Reading a nanobody interface on the protease Prp

The surface this nanobody covers is a helical face with a neighboring strand, mixing greasy and aromatic side chains with polar and acidic ones. It belongs to Prp, the ribosomal processing cysteine protease of Bacillota. All structures and binding outcomes here are computed, not measured.

Target: MIRVEIYRSGDSHKGFEVTGHAGYDDEGRDIVCAAVSILSYTVLNSLEVVAGINSDDIDWSVDEKTGFMKILLQKTCLESNILFKTFETGIKLLLENYSQYISLDYKEV

Starting nanobody: QLQLVESGGGLVQAGGSMRLSCAASRNDGIITMGWHRQAPGKQRELVAKIPYSLTKYADSVKGRFTISRDNTKNTVYLQMNSLKVEDTAVYYCAAFDLVTGRTYWGQGTQVTVSS

Predicted complex (target, then binder):
């Protein structure tokens, strides 16, 4: 199962954590893992490339072996909130058909 | 199959510099490239990774090593400056392939830093 935890502070999204493997299909064919991976990597890189946030201000880590990614911003802006809410929307779309393979929770930070 | 071809290792004196290169045999589906190292008697550890434009470094190399990537050549580089004896290890190239969901490893290249 892939576990997704979205970090909130009031109405602001400050980041997320993803961990685990979906177990939908064999390694190399797992479309659920691939979908979560592309969504999470898109948001991670878009913080810098699209939103223009300085890379030194982005606290992130990735471990491909465990399917782990964590992003936490100390200071948020309109653009980062949009990106994190887009991430949440993407996970909710996946949950409509793959809820046995993905969990979504929230953590106040 | 994804193949990673490493070059640039060898012997260097402490305080010196060295540049490692790693070329991937294809460019489709590769999101992250990076370098790991394994010193004698130690577990393999992350040195640096570059998921696209962002970079991450192990604390022990931050400020001395620079990872860069040429996506048009599917090549990742590791510039190693101010080398220390503690940097002596086998350095492995790694690539994460979205299409297969796997991490692929190079054969490794020896870096030896003499005092």
């Amino acid at each position: 199962m892939i576990r997704v935890e979205i970090y909130r502070s009031g109405d602001s999204h400050k980041g997320f954590e993803v961990t685990g493997h979906a177990g939908y299909d064999d390694e190399g064919r797992d479309i659920v893992c691939a979908a979560v991976s592309i969504l999470s990597y898109t948001v991670l890189n878009s913080l810098e490339v699209v939103a223009g946030i300085n890379s030194d201000d982005i606290d992130w880590s990735v471990d491909e072996k465990t399917g782990f990614m964590k992003i936490l911003l100390q200071k948020t802006c309109l653009e980062s909130n949009i990106l994190f809410k887009t991430f949440e929307t993407g996970i909710k779309l996946l949950l409509e058909n793959y809820s046995q393979y993905i969990s979504l929770d929230y953590k106040e930070v | 199959q994804l193949q990673l071809v490493e070059s640039g290792g060898g012997l260097v004196q402490a305080g010196g510099s060295m540049r490692l290169s790693c070329a991937a045999s294809r460019n489709d589906g590769i999101i992250t490239m990076g370098w790991h190292r394994q010193a004698p008697g130690k577990q393999r550890e992350l040195v640096a990774k570059i998921p696209y434009s962002l970079t991450k470094y192990a604390d022990s190399v931050k400020g001395r090593f620079t990872i860069s990537r040429d996506n048009t050549k599917n090549t990742v580089y590791l510039q190693m400056n101010s080398l220390k004896v503690e940097d002596t290890a086998v350095y492995y190239c790694a690539a994460f392939d979205l299409v297969t969901g796997r991490t692929y490893w190079g054969q490794g290249t020896q870096v030896t830093v003499s005092s």

Numbering is sequential along each chain and follows no antibody scheme. The binder presents three loops: CDR1 around position 31, CDR2 around 49 to 56, and CDR3 around 96 to 102. Each trial mutates the working design, the best variant so far.

How does K49D with K56F look for binding? Poor; predicted binding deteriorates. In CDR2, K49 forms a salt bridge with target E64, and K56 hydrogen-bonds to the backbone of target W60. The variant has no reliable placement, but aspartate plausibly repels the glutamate, and a phenyl ring cannot replace lysine's hydrogen bond.

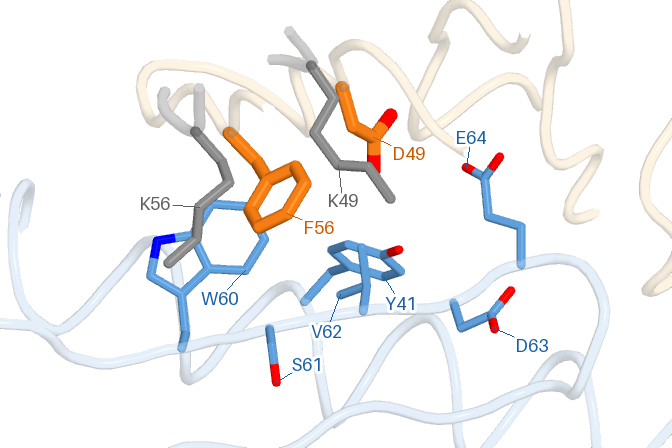
K49D and K56F near target W60, V62 and E64, with old side chains gray, new ones orange and target residues blue. These views use one predicted model apiece and draw its polar contacts as dashes; a bond that most other predictions lack is treated as absent in the text.

Consider T100A with G101Q. Does this raise, lower or preserve predicted binding? It raises it, and both mutations enter the working design. Binder position 100 keeps its backbone hydrogen bond to target G28. Glycine 101 only grazes target E27, whereas glutamine rests against target C33 and hydrogen-bonds to S37. That added reach may help, though the mutations are not tested separately.

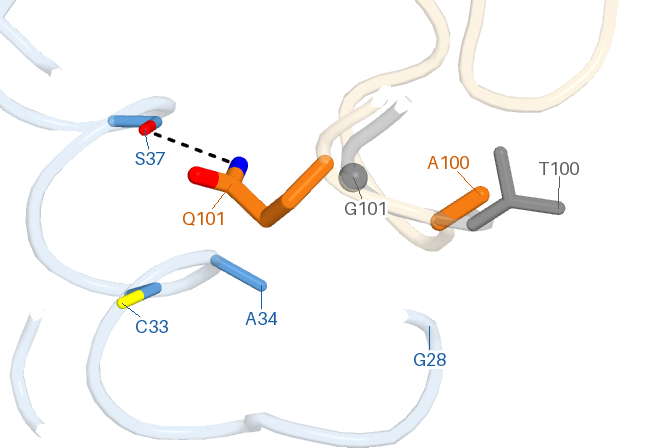
G101Q and T100A beside target G28, C33 and S37.

Does Y52T with K56F make the modelled association less stable? Yes, far less. Binder Y52 lies against target N45 and V49, which a short threonine may cover poorly, and K56F again removes the amine that bonds to target W60. The variant's own contacts are uncertain.

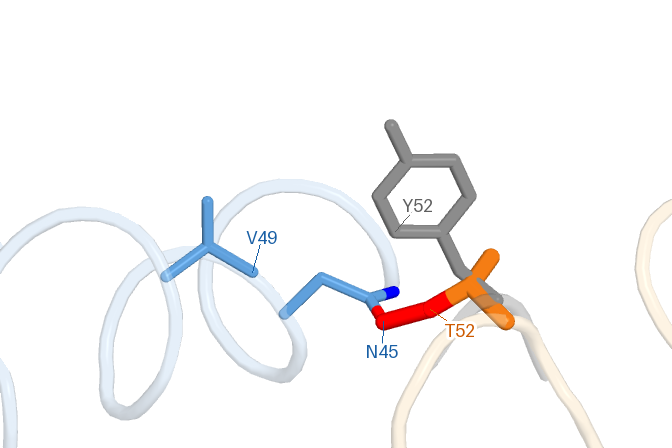
Y52T beside target N45 and V49.

If the binder carries T32Y and Q101Y, does predicted binding get stronger? No, it weakens greatly. Binder T32 skims target Y41 and E64, while Q101 meets target C33 and S37. Either ring might crowd its site, but no dependable model shows where they sit.

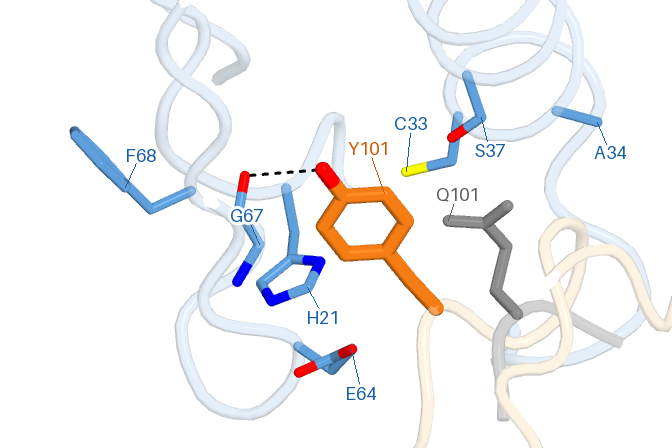
Q101Y near target H21, C33 and S37.

Is the variant with P51V and R102E predicted to bind more tightly or more loosely? Neither; it about matches the working design, which stays. Valine touches target Y41 and W60 as proline does, and binder position 102 gives up only a glancing contact with target E27. Binder L98 also leaves target A34, at no evident net cost.

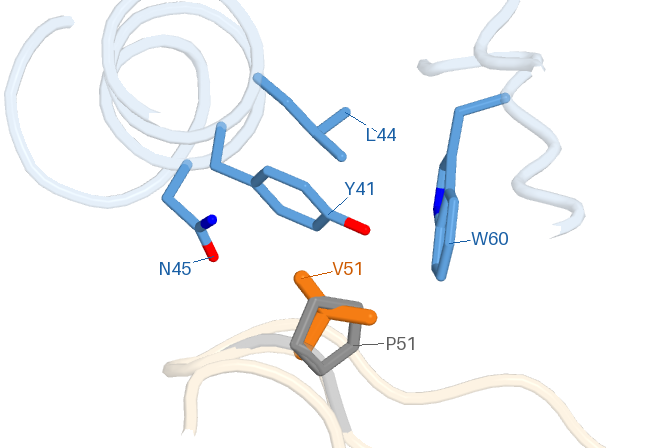
P51V beside target Y41 and W60.

What is the outlook for F96L with L98F? Very poor; predicted binding falls sharply. In CDR3, F96 leans on target E64, and L98 on target A34, S37 and I38. The variant cannot be placed with confidence, so contacts do not reveal which mutation is responsible.

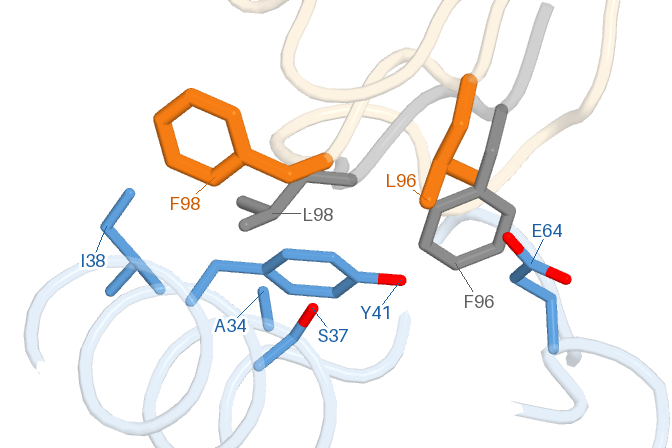
L98F and F96L near target A34, S37, I38 and E64.

Take L98F with A100T. Does computed binding rise, fall or hold? It rises, and both are carried forward. Phenylalanine covers the same target A34, S37 and I38, perhaps more fully than leucine. The restored threonine has no lasting contact here, losing the backbone bond to target G28. Since L98F is tolerated, suspicion for the previous trial shifts toward F96L.

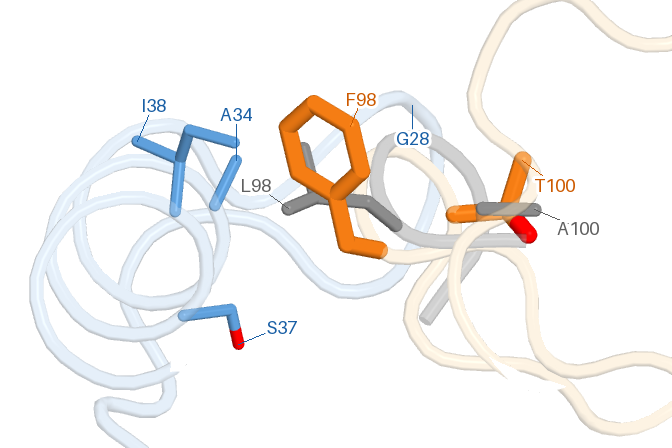
L98F and A100T near target G28, A34, S37 and I38.

Do I31P and F98T destabilize the predicted complex? Yes, they do. Proline loses the isoleucine's contact with target Y41. Binder T98 touches that tyrosine and bonds through its backbone to target S37, but leaves A34 and I38. Contacts gained elsewhere apparently do not repay the lost nonpolar cover.

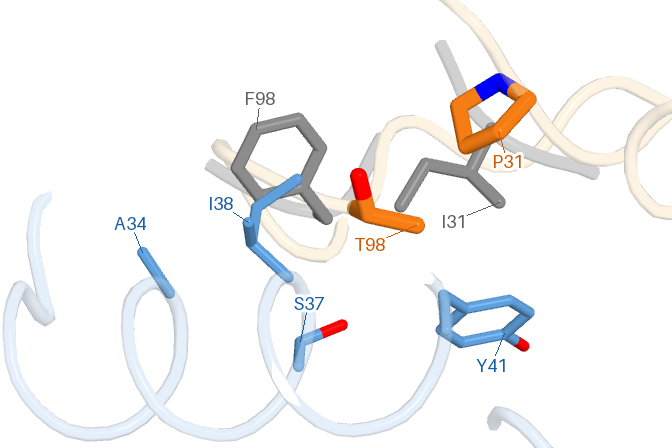
F98T and I31P near target A34, I38 and Y41.

With L54F and F98L, is binding expected to strengthen? No, it weakens markedly. Binder L54 sits among target L44, E48, S55 and W60, and phenylalanine adds N45 and I58. However, binder Y52 loses target V49, and leucine at 98 loses target A34. The ring at 54 may displace its loop: touching more does not mean fitting better.

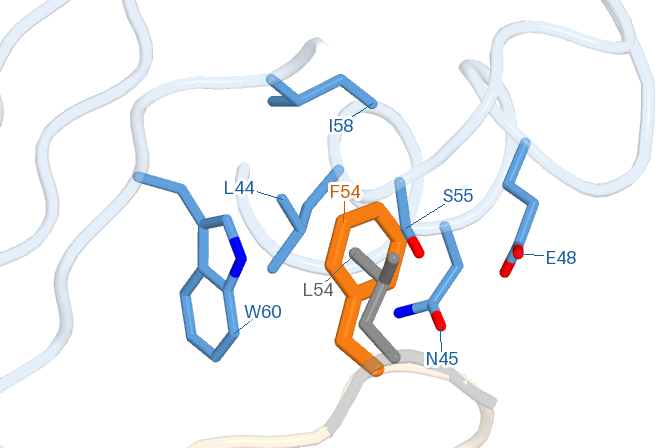
L54F among target L44, N45, E48, S55, I58 and W60.

Is the variant with T32F and V99T a tighter or a looser binder? Much looser, by prediction. Binder T32 and V99 make only marginal contact, the latter with target R29, D30 and A34. The new arrangement is unresolved, but a second setback with a ring at 32 hints at limited room.

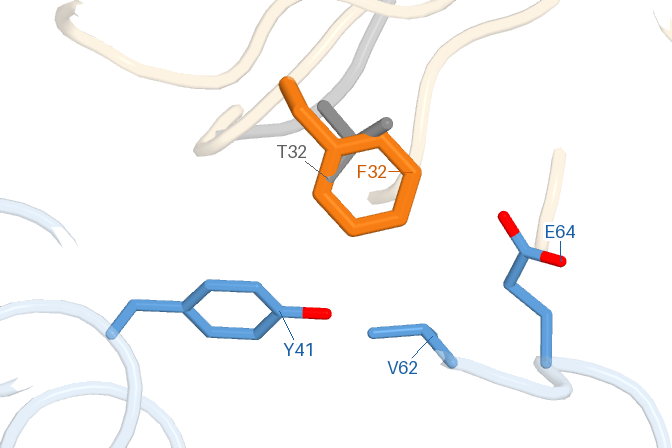
T32F near target Y41, V62 and E64.

How do K49Y and Q101H look? Very poor; modelled binding drops steeply. Histidine keeps glutamine's contacts with target C33 and S37. Tyrosine hydrogen-bonds to target E64 but forfeits lysine's salt bridge and its bond to the target V62 backbone, suggesting that positive charge matters here.

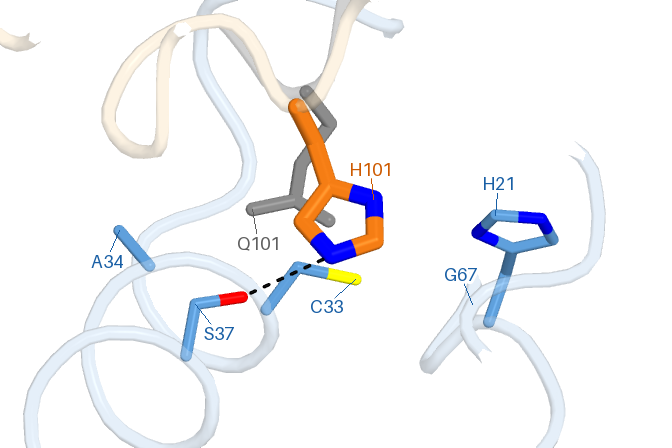
Q101H beside target C33 and S37.

Consider L54Y with F96N. Is predicted binding raised, lowered or preserved? It is lowered greatly, and no trustworthy placement emerges. Tyrosine may overfill leucine's site by target L44 and W60, while asparagine lacks the broad ring that binder F96 sets against target E64.

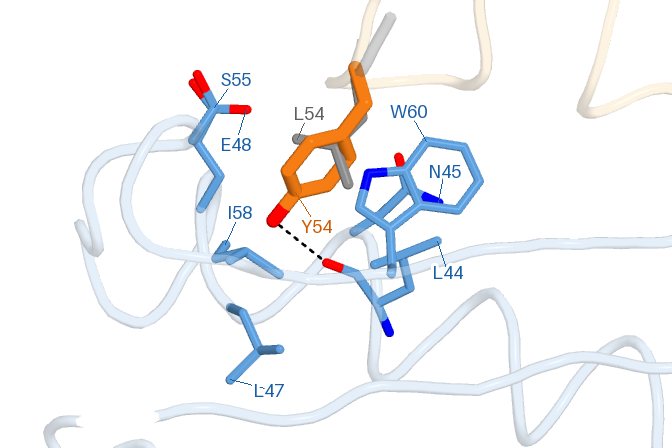
L54Y among target L44, E48, S55 and W60.

Do I31V and S53G make the computed association less stable? Yes. Valine still reaches target Y41, but glycine loses serine's hydrogen bond to target E48. A smaller nonpolar surface, the missing hydroxyl or a floppier CDR2 could each contribute.

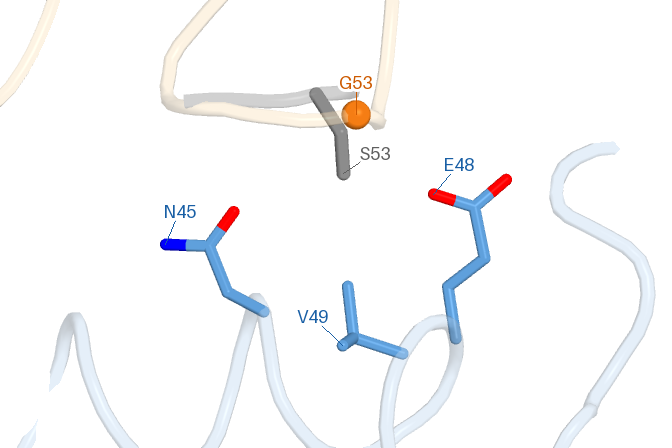
S53G near target N45, E48 and V49.

If the binder carries T32L and F98Y, does predicted binding get stronger? Yes, and both join the working design. Leucine settles against target Y41 and E64, which threonine only skims, perhaps filling a gap that rigid rings fit badly. Tyrosine retains target A34, S37 and I38. Binder K49 also gains packing against target V62, and binder P51 against target L44.

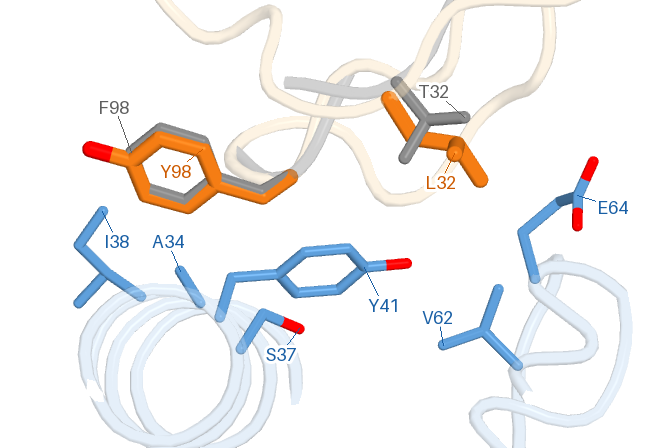
F98Y and T32L near target A34, S37, I38, Y41 and E64.

Does S53Y with Y98W give a tighter or a looser binder? A looser one, in the model. Binder Y53 trades serine's bond to target E48 for contacts with target N45 and V49, which neighboring binder Y52 loses. Tryptophan keeps target A34 and I38 but not S37. The extra bulk seems mainly to reshuffle contacts.

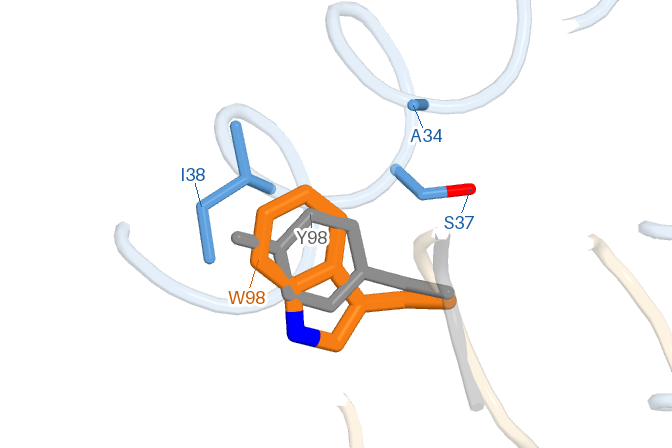
Y98W beside target A34, S37 and I38.

How does P51A with F96L look for binding? Very poor; the prediction is far weaker. Alanine loses target L44, though its backbone bonds to target N45, and leucine scarcely reaches target E64. Binder Y98 also slips off target A34. Every replacement of binder F96 accompanies a large loss, although none is tested alone.

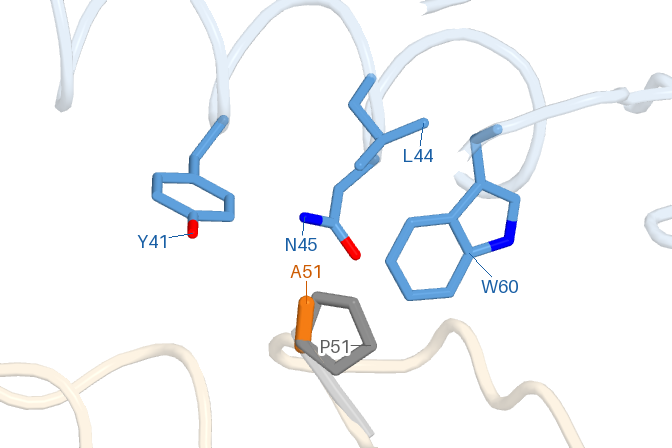
P51A near target Y41, L44, N45 and W60.

Take K49V with K56L. Does expected binding rise, fall or hold? It falls a long way. Leucine still lies against target W60, but the lysines' bonds to the target backbone at W60 and V62 vanish, along with the E64 salt bridge. A new hydrogen bond from binder H36 to target E64 seems a poor substitute.

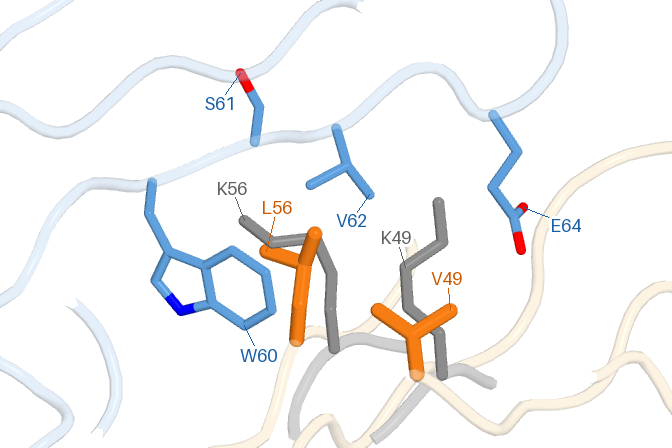
K49V and K56L beside target W60, V62 and E64.

Do Y52E and T100N destabilize the association? No, predicted stability is about the same, and the working design stays. Glutamate keeps target N45 but loses V49, while asparagine meets target G28 and restores the backbone bond. Binder L32 leaves target Y41. These effects may be small, or may cancel.

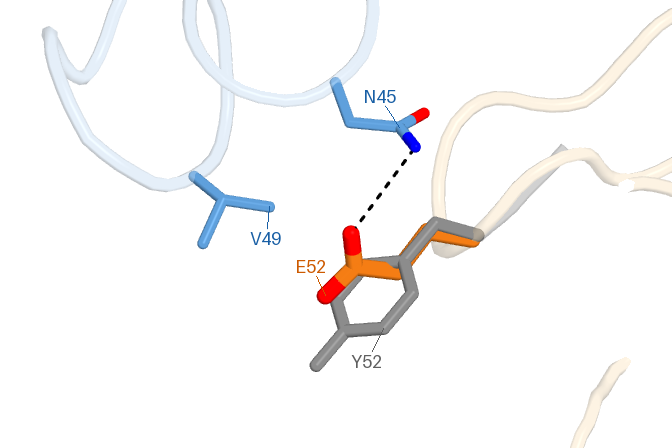
Y52E beside target N45 and V49.

With I31V and Q101R, is binding predicted to strengthen? No, it weakens. Arginine keeps target C33 and S37 and adds a hydrogen bond to target H21. Valine stays on target Y41, although binder L32 loses it. The contacts do not clearly explain the decline, but both trials containing I31V fare worse.

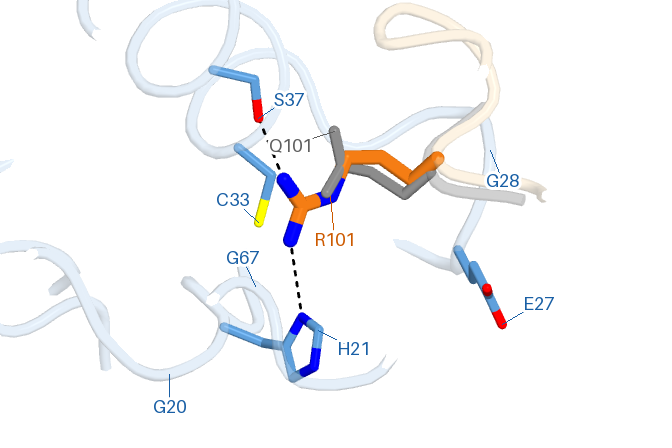
Q101R near target H21, C33 and S37.

The best design of the series differs from the start by T32L, L98Y and G101Q, and is predicted to bind far better.

Final nanobody: QLQLVESGGGLVQAGGSMRLSCAASRNDGIILMGWHRQAPGKQRELVAKIPYSLTKYADSVKGRFTISRDNTKNTVYLQMNSLKVEDTAVYYCAAFDYVTQRTYWGQGTQVTVSS

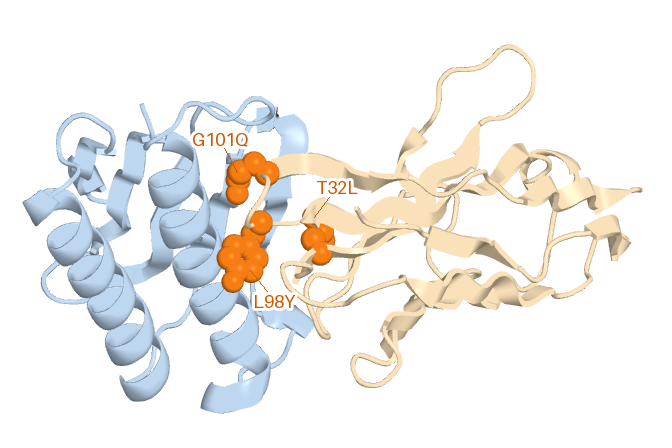
The final complex, with the target pale blue, the binder pale orange and side chains that differ from the start as orange spheres.

Because mutations come in pairs, the preferences of single positions remain inferences. Along the target's helical face, the predictions favor tyrosine or phenylalanine at binder 98 over target A34, S37 and I38, glutamine at binder 101 bonding to target S37, and binder I31 and L32 against target Y41. Around target W60, V62 and E64, they favor lysines at binder 49 and 56 for charge and hydrogen bonding, supported by binder F96. Near target E48, they favor the small polar binder S53 and the aliphatic L54.

Binder positions 51, 52, 100 and 102 accept some substitutions. The predictions argue against removing the lysines, replacing F96, shortening I31, putting threonine or tryptophan at 98, or placing aromatic rings at 32, 53, 54 or 101.